Client: The target is a SnoaL-like domain protein from Meiothermus: MPTHTELFQKYLHHYAQKDLEAIAAMLAEEVHLRDWNISVRGKAEALRETARNFAEADSLEIRVLELYESANAVAAEVHIIVNDTIELYGVDVVAFDAQGQITAIRSYKGRGD

The starting nanobody is: QVQLVESGGGSVQAGGSLRLSCAASGNTSKIFAMGWFRQGPGKEREGVASITSRTGRTYYTDSVKGRFTISQDNAKNTIYLQMNSLKPEDTAMYFCAGMRNMFGDMLDPDDYDYWGRGTQVTVSS

Folding the sequences together gives this model.
């Protein structure tokens, strides 16, 4: 049985590869996806937003700086590089149900350090 | 080097309409999004509306939803702001801005890289 950390790292890998089908397989039907620009509920809406991000990026690299696991969530400090030149520092929090499906993805943007 | 030039500002009575335009020139290929920001007297610059260049996704601050519409003509590298049902509190200098970072906050001026000189909008009661 994969840990929440293993599932979290798998999610980030699929995101960096822009693998929408693999991400879809990880999402619960009532998933909540929020960041500083959007807050949407439901798997279909979450996938539409994810697909929009994939269409805007030529390349994505996501580095985990530190990772913290709780009983039903993982939080990670992340460093994201877009198109090899644009950098973002933030925190991603991913919550899981009892079946290991993602119920929430909450992203918070830092000041760039 | 990107240059942004706003036009269409002016004075109007409350309830009236104005349409702002912003033409971008120079190396515009790296612009992910463009937006309108405003600054009233003694206030901080705030986001009004923004639009992503490739997908046309729009974002609005709450106080303008239903009254303002952002749009674009990518062939002309131009965005527009249709402002309807104007109120005295909409009085401000309006700035066009461009953002390179697709993960930027669409309404946060600190995430925008390129700025126009601004155009004044004055709404009298």

Consultant: All structures and binding effects here are computed, and would need confirming by experiment.

Client: Numbering each chain sequentially, what do the binder swaps R54K, D105N and D111E do?

Consultant: Predicted binding is improved, making this candidate the baseline. K54 keeps arginine's contacts with target A55 and E56 and adds a salt bridge to D58. N105 hydrogen-bonds to the backbone of target W36, where aspartate only packed, and E111 preserves the salt bridge to target K109. Either new polar contact could explain the gain.

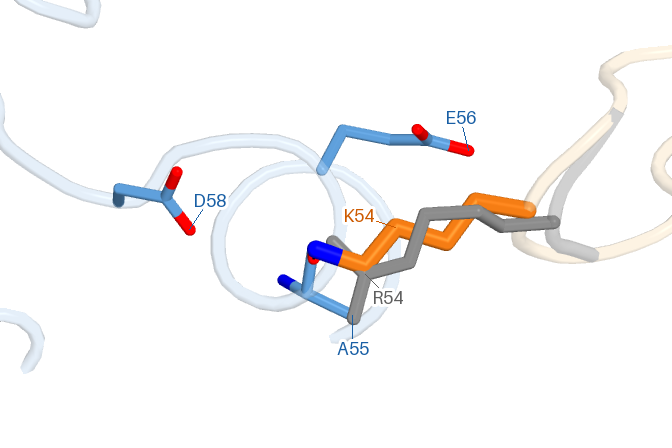
R54K beside target A55, E56 and D58, with the old side chain gray, the new one orange and target residues blue. These views use one predicted model apiece and draw its polar contacts as dashes; the text goes by what most predictions agree on, which may be fewer bonds.

Client: What about T55V with M102P?

Consultant: The pair scores above the baseline and replaces it. V55 gives up threonine's side-chain hydrogen bond to target E56 but keeps the backbone one, and rests against target R52, A55 and E56. P102 loses methionine's contact with target V82 and only grazes the surface, so valine's broader packing seems the likelier benefit.

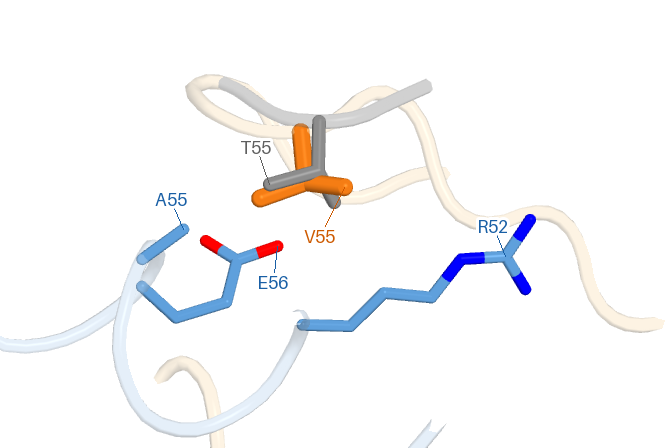
T55V with target R52, A55 and E56.

Client: And G56D in the binder?

Consultant: Predicted binding is essentially unchanged, so glycine stays. It only brushes target E56, and aspartate finds no lasting partner, which may be why the added charge matters little.

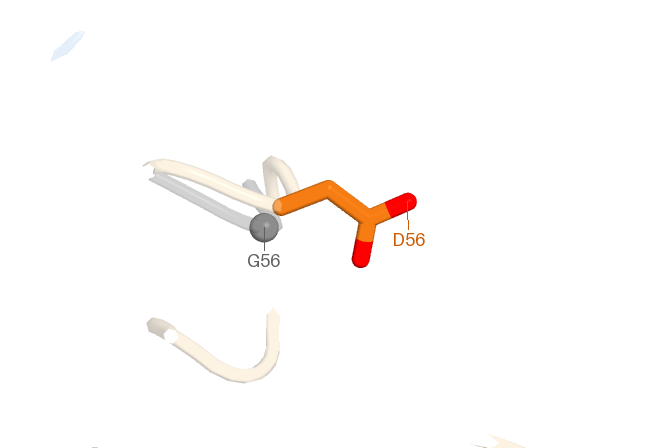
G56D, with no target residue near enough to show.

Client: How do T52K, P102A and F103I fare?

Consultant: They are predicted to be very damaging. Binder K52 still touches target E56 but lacks threonine's hydrogen bond, despite its complementary charge. I103 keeps target V82 while trading N53, E56 and A57 for I86 and L88. A102, like proline, makes little contact. The changes at binder 52 and 103 are both plausible causes.

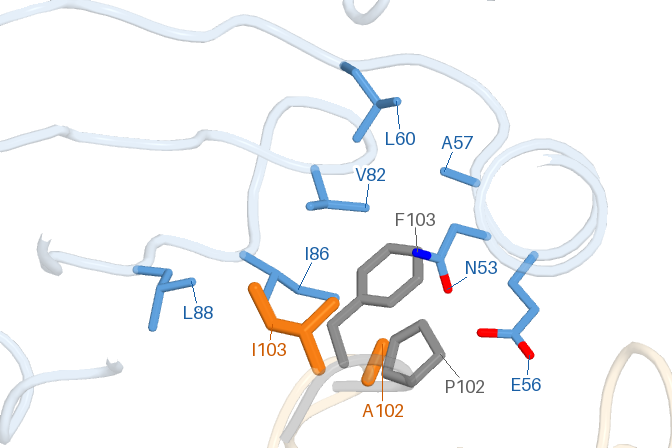
F103I and P102A near target N53, E56, A57, V82, I86 and L88.

Client: What happens with R100T, N105E and M106L?

Consultant: This candidate scores about level with the baseline, which stands. T100 drops a faint contact with target I86, and E105 settles against target W36. L106 keeps methionine's packing and backbone hydrogen bond with target N37; a bond made by the main chain can often survive a change of side chain.

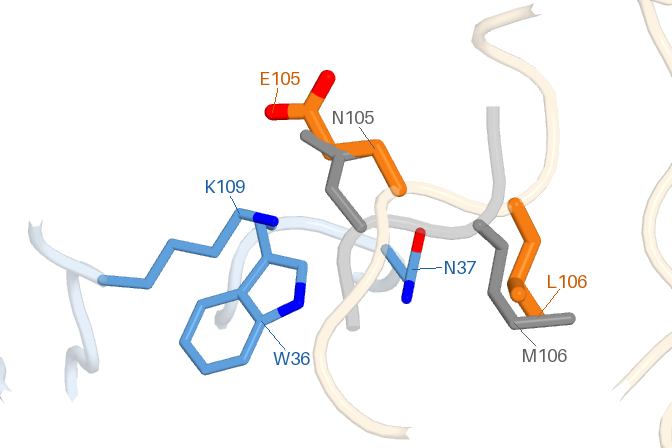
N105E and M106L with target W36, N37 and K109.

Client: Suppose the binder takes F32L and T52I?

Consultant: It is less likely to bind, by the model. Isoleucine is branched like threonine but has no hydroxyl, so I52 lies against target E56 without hydrogen-bonding to it. L32 merely shifts a glancing contact from target N83 to I86. The missing hydroxyl is the more natural suspect, though it isn't isolated.

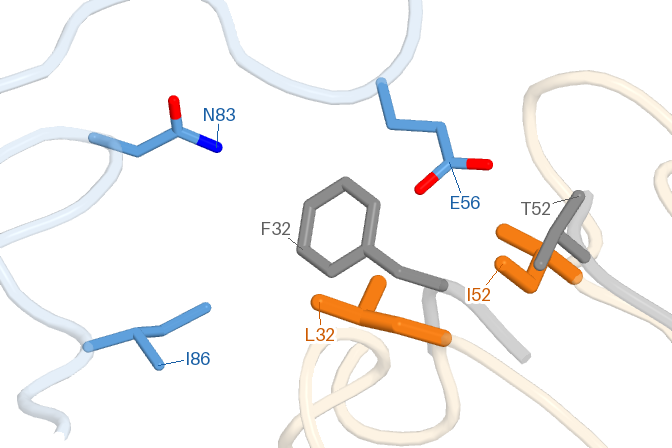
T52I and F32L alongside target E56, N83 and I86.

Client: How about R57N and E111T?

Consultant: Predicted binding is sharply reduced. Binder R57 forms a salt bridge with target E49 and hydrogen-bonds to that residue's backbone and to target N53. The shorter, neutral asparagine bonds to target R52 and E56 instead. T111 loses the salt bridge to target K109. The new hydrogen bonds apparently cannot make up for two lost charge pairs.

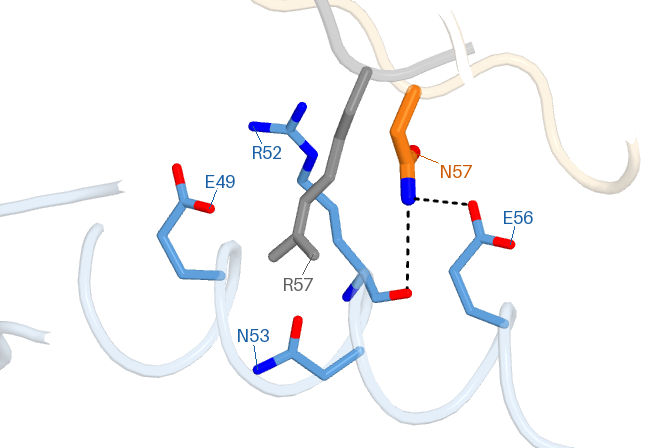
R57N among target E49, R52, N53 and E56.

Client: What does P102M do alone?

Consultant: Restoring methionine is predicted to be advantageous, and it joins the baseline. Its long, flexible side chain lies against target E56, V82 and I86, whereas proline hardly reaches the target. Neighbouring binder F103 also exchanges target N53 and E56 for W36 and I86. Fuller hydrophobic packing probably helps, and the result suggests that T55V carried the earlier pair.

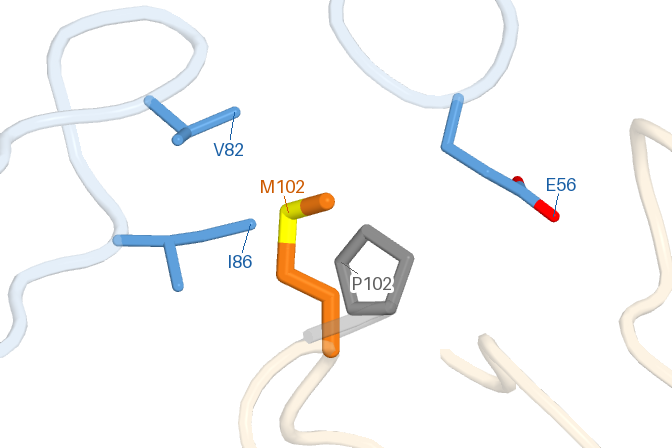
P102M with target E56, V82 and I86.

Client: And F32M, Y59L and F103Y together?

Consultant: They score below the baseline. Y103 keeps its backbone bond to target W36, but loses the one to K109 and the packing against W36 and E87. Binder M102 also leaves target V82 and I86. M32 moves from target E56 to I86, while L59 still meets target N37. A hydroxyl may sit poorly in the hydrophobic patch, but the other swaps could contribute.

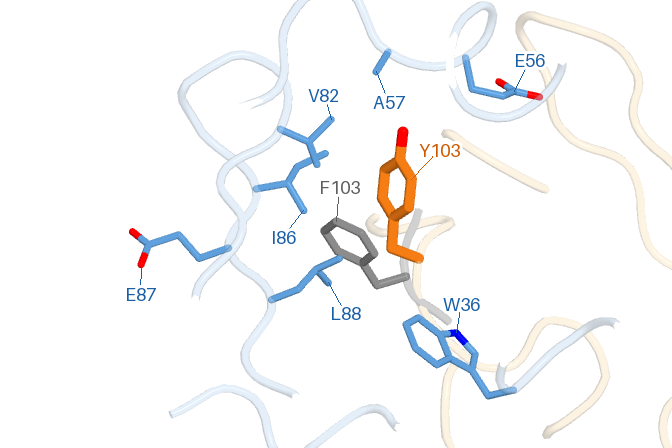
F103Y near target W36, V82, I86, E87 and L88.

Client: What comes of R57Y, F103L and M106T?

Consultant: By the model, this candidate is far less likely to bind. It has no reliable placement on the target, so its contacts can't be read. Tyrosine cannot reproduce arginine's salt bridge to target E49, although the other swaps also alter residues that meet target W36 and N37.

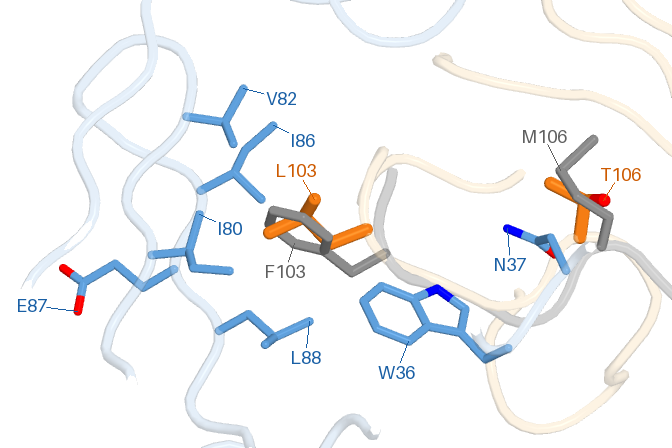
F103L and M106T with target W36, N37, V82 and L88.

Client: What if the binder carries T52Y and M102Q?

Consultant: Predicted binding is greatly reduced, and no dependable bound arrangement emerges. A bulky ring replaces the small threonine bonded to target E56, and a polar amide replaces the methionine lying against target V82 and I86. Either might spoil the fit.

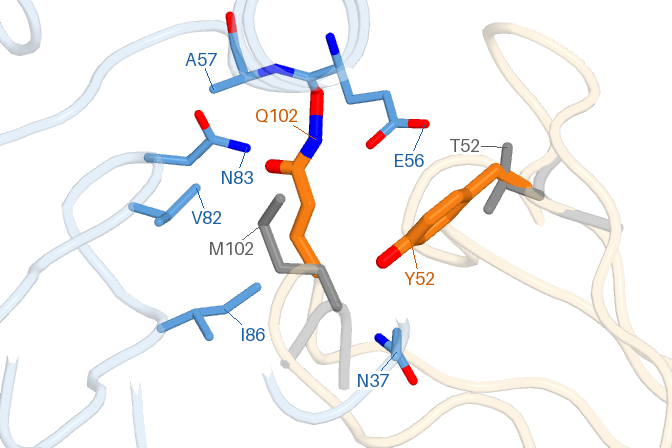
M102Q and T52Y near target N37, E56, V82 and I86.

Client: How does N105Y compare?

Consultant: It is predicted to be tolerated, with no clear gain, so N105 remains. Tyrosine exchanges the hydrogen bond to target W36's backbone for packing against target W36 and K109, apparently an even trade.

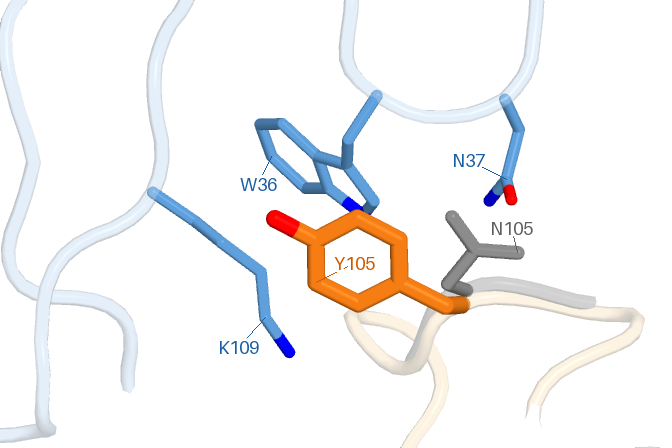
N105Y beside target W36, N37 and K109.

Client: What about V55G, R57N and G104N?

Consultant: That candidate scores far below the baseline, and its position on the target is uncertain. Glycine removes the side chain that meets target A55 and E56, and N57 lacks the charge to pair with target E49. N104 adds bulk where the binder's backbone bonds to target N37. Their shares of the loss can't be separated.

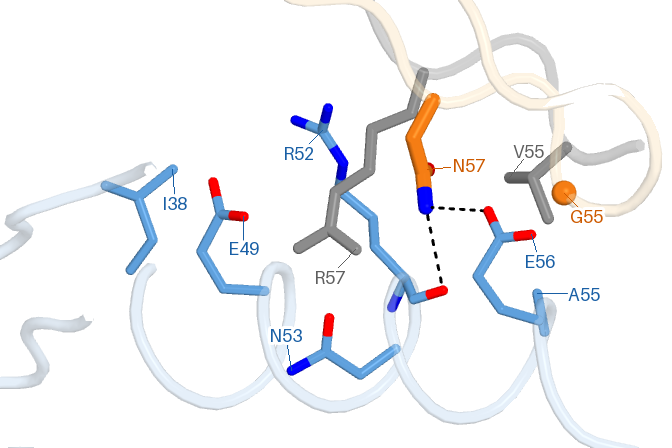
R57N and V55G with target E49, R52, N53, A55 and E56.

Client: And K54M, G104S and E111Q?

Consultant: The combination is predicted to be severely damaging, leaving no trustworthy complex to inspect. M54 and Q111 roughly preserve side-chain length but remove the charges that pair with target D58 and K109. That suggests the salt bridges matter, though S104 could also disturb the backbone contact with target N37.

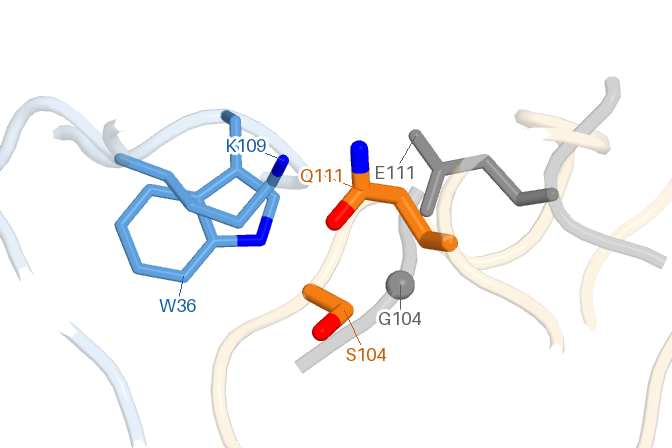
G104S and E111Q with target W36 and K109.

Client: Where do F103L, G104A and N105Q land?

Consultant: Predicted binding is about the same, and the baseline is kept. L103 retains phenylalanine's packing against target V82, I86, E87 and L88, and A104 keeps the backbone bond to target N37. Q105 touches target W36 instead of hydrogen-bonding to it. In this setting, neither an aromatic ring at binder 103 nor glycine at 104 appears essential.

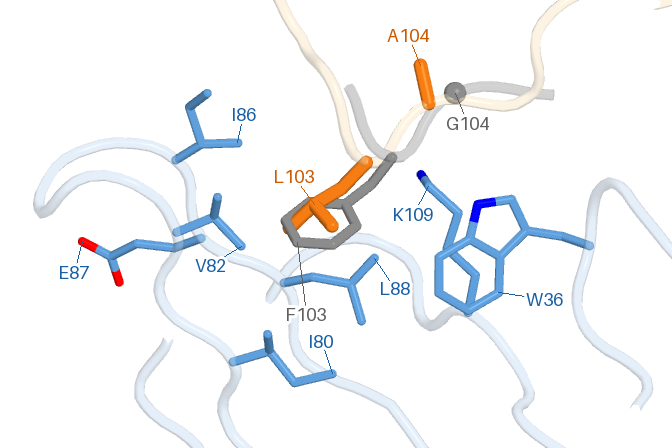
F103L and G104A near target W36, V82, I86, L88 and K109.

Client: What does F103W do by itself?

Consultant: Tryptophan scores below phenylalanine. It reaches target L60 and keeps V82 and L88, but loses packing against target W36, I86 and E87, along with the backbone bond to K109. The larger ring seems to fit this patch less well.

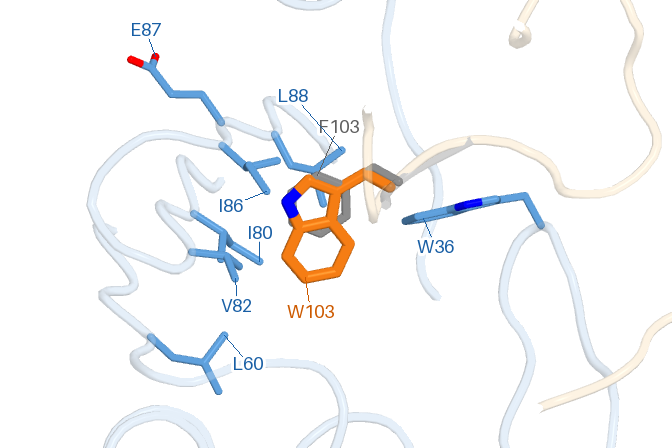
F103W among target W36, L60, V82, I86, E87 and L88.

Client: How do F32K, T52S and D110N fare?

Consultant: This candidate is more likely to bind, by the model, and becomes the baseline. Binder S52 keeps a hydroxyl and the hydrogen bond to target E56. K32 loses phenylalanine's contact with that residue, and binder 110 has no stable contact before or after. The contacts don't readily explain the gain. Added net positive charge might suit the acidic residues at this site, but that is conjecture.

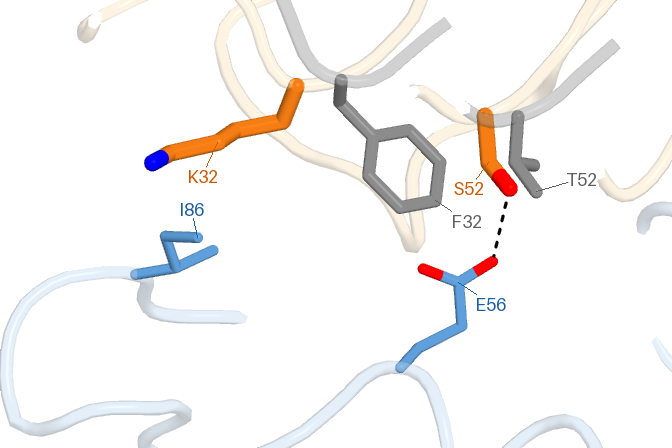
T52S and F32K with target E56 and I86.

Client: Which design is best overall?

Consultant: That last baseline, whose predicted binding is greatly improved over the start, with a confidently modelled interface. It carries F32K, T52S, R54K, T55V, D105N, D110N and D111E: QVQLVESGGGSVQAGGSLRLSCAASGNTSKIKAMGWFRQGPGKEREGVASISSKVGRTYYTDSVKGRFTISQDNAKNTIYLQMNSLKPEDTAMYFCAGMRNMFGNMLDPNEYDYWGRGTQVTVSS

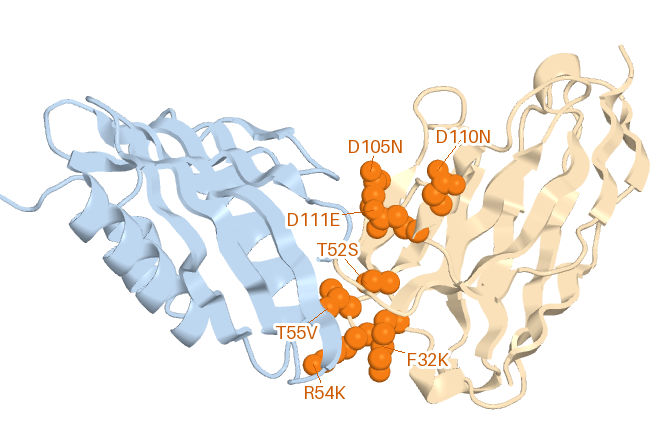
The final complex, with the target pale blue, the binder pale orange and side chains that differ from the start as orange spheres.

Client: So what does this target want from a binder?

Consultant: In CDR2, the predictions favor a small hydroxyl residue at 52 for target E56, lysine at 54 for target D58, valine at 55 against target A55 and E56, and arginine at 57 for target E49 and N53.

In CDR3, they favor methionine at 102 and phenylalanine at 103 over the target's hydrophobic V82, I86 and L88, with leucine at 103 tolerated in one combination. The binder's backbone at 103, 104 and 106 bonds to target W36 and N37, with glycine or alanine fitting at 104. An acidic residue at 111 pairs with target K109, while binder 105 accepts varied side chains.

Single swaps argue against proline at 102 and tryptophan at 103. Less directly, since these changes come in groups, the predictions disfavor removing the salt bridges, placing larger residues at binder 52, or putting polar side chains at 102 through 104.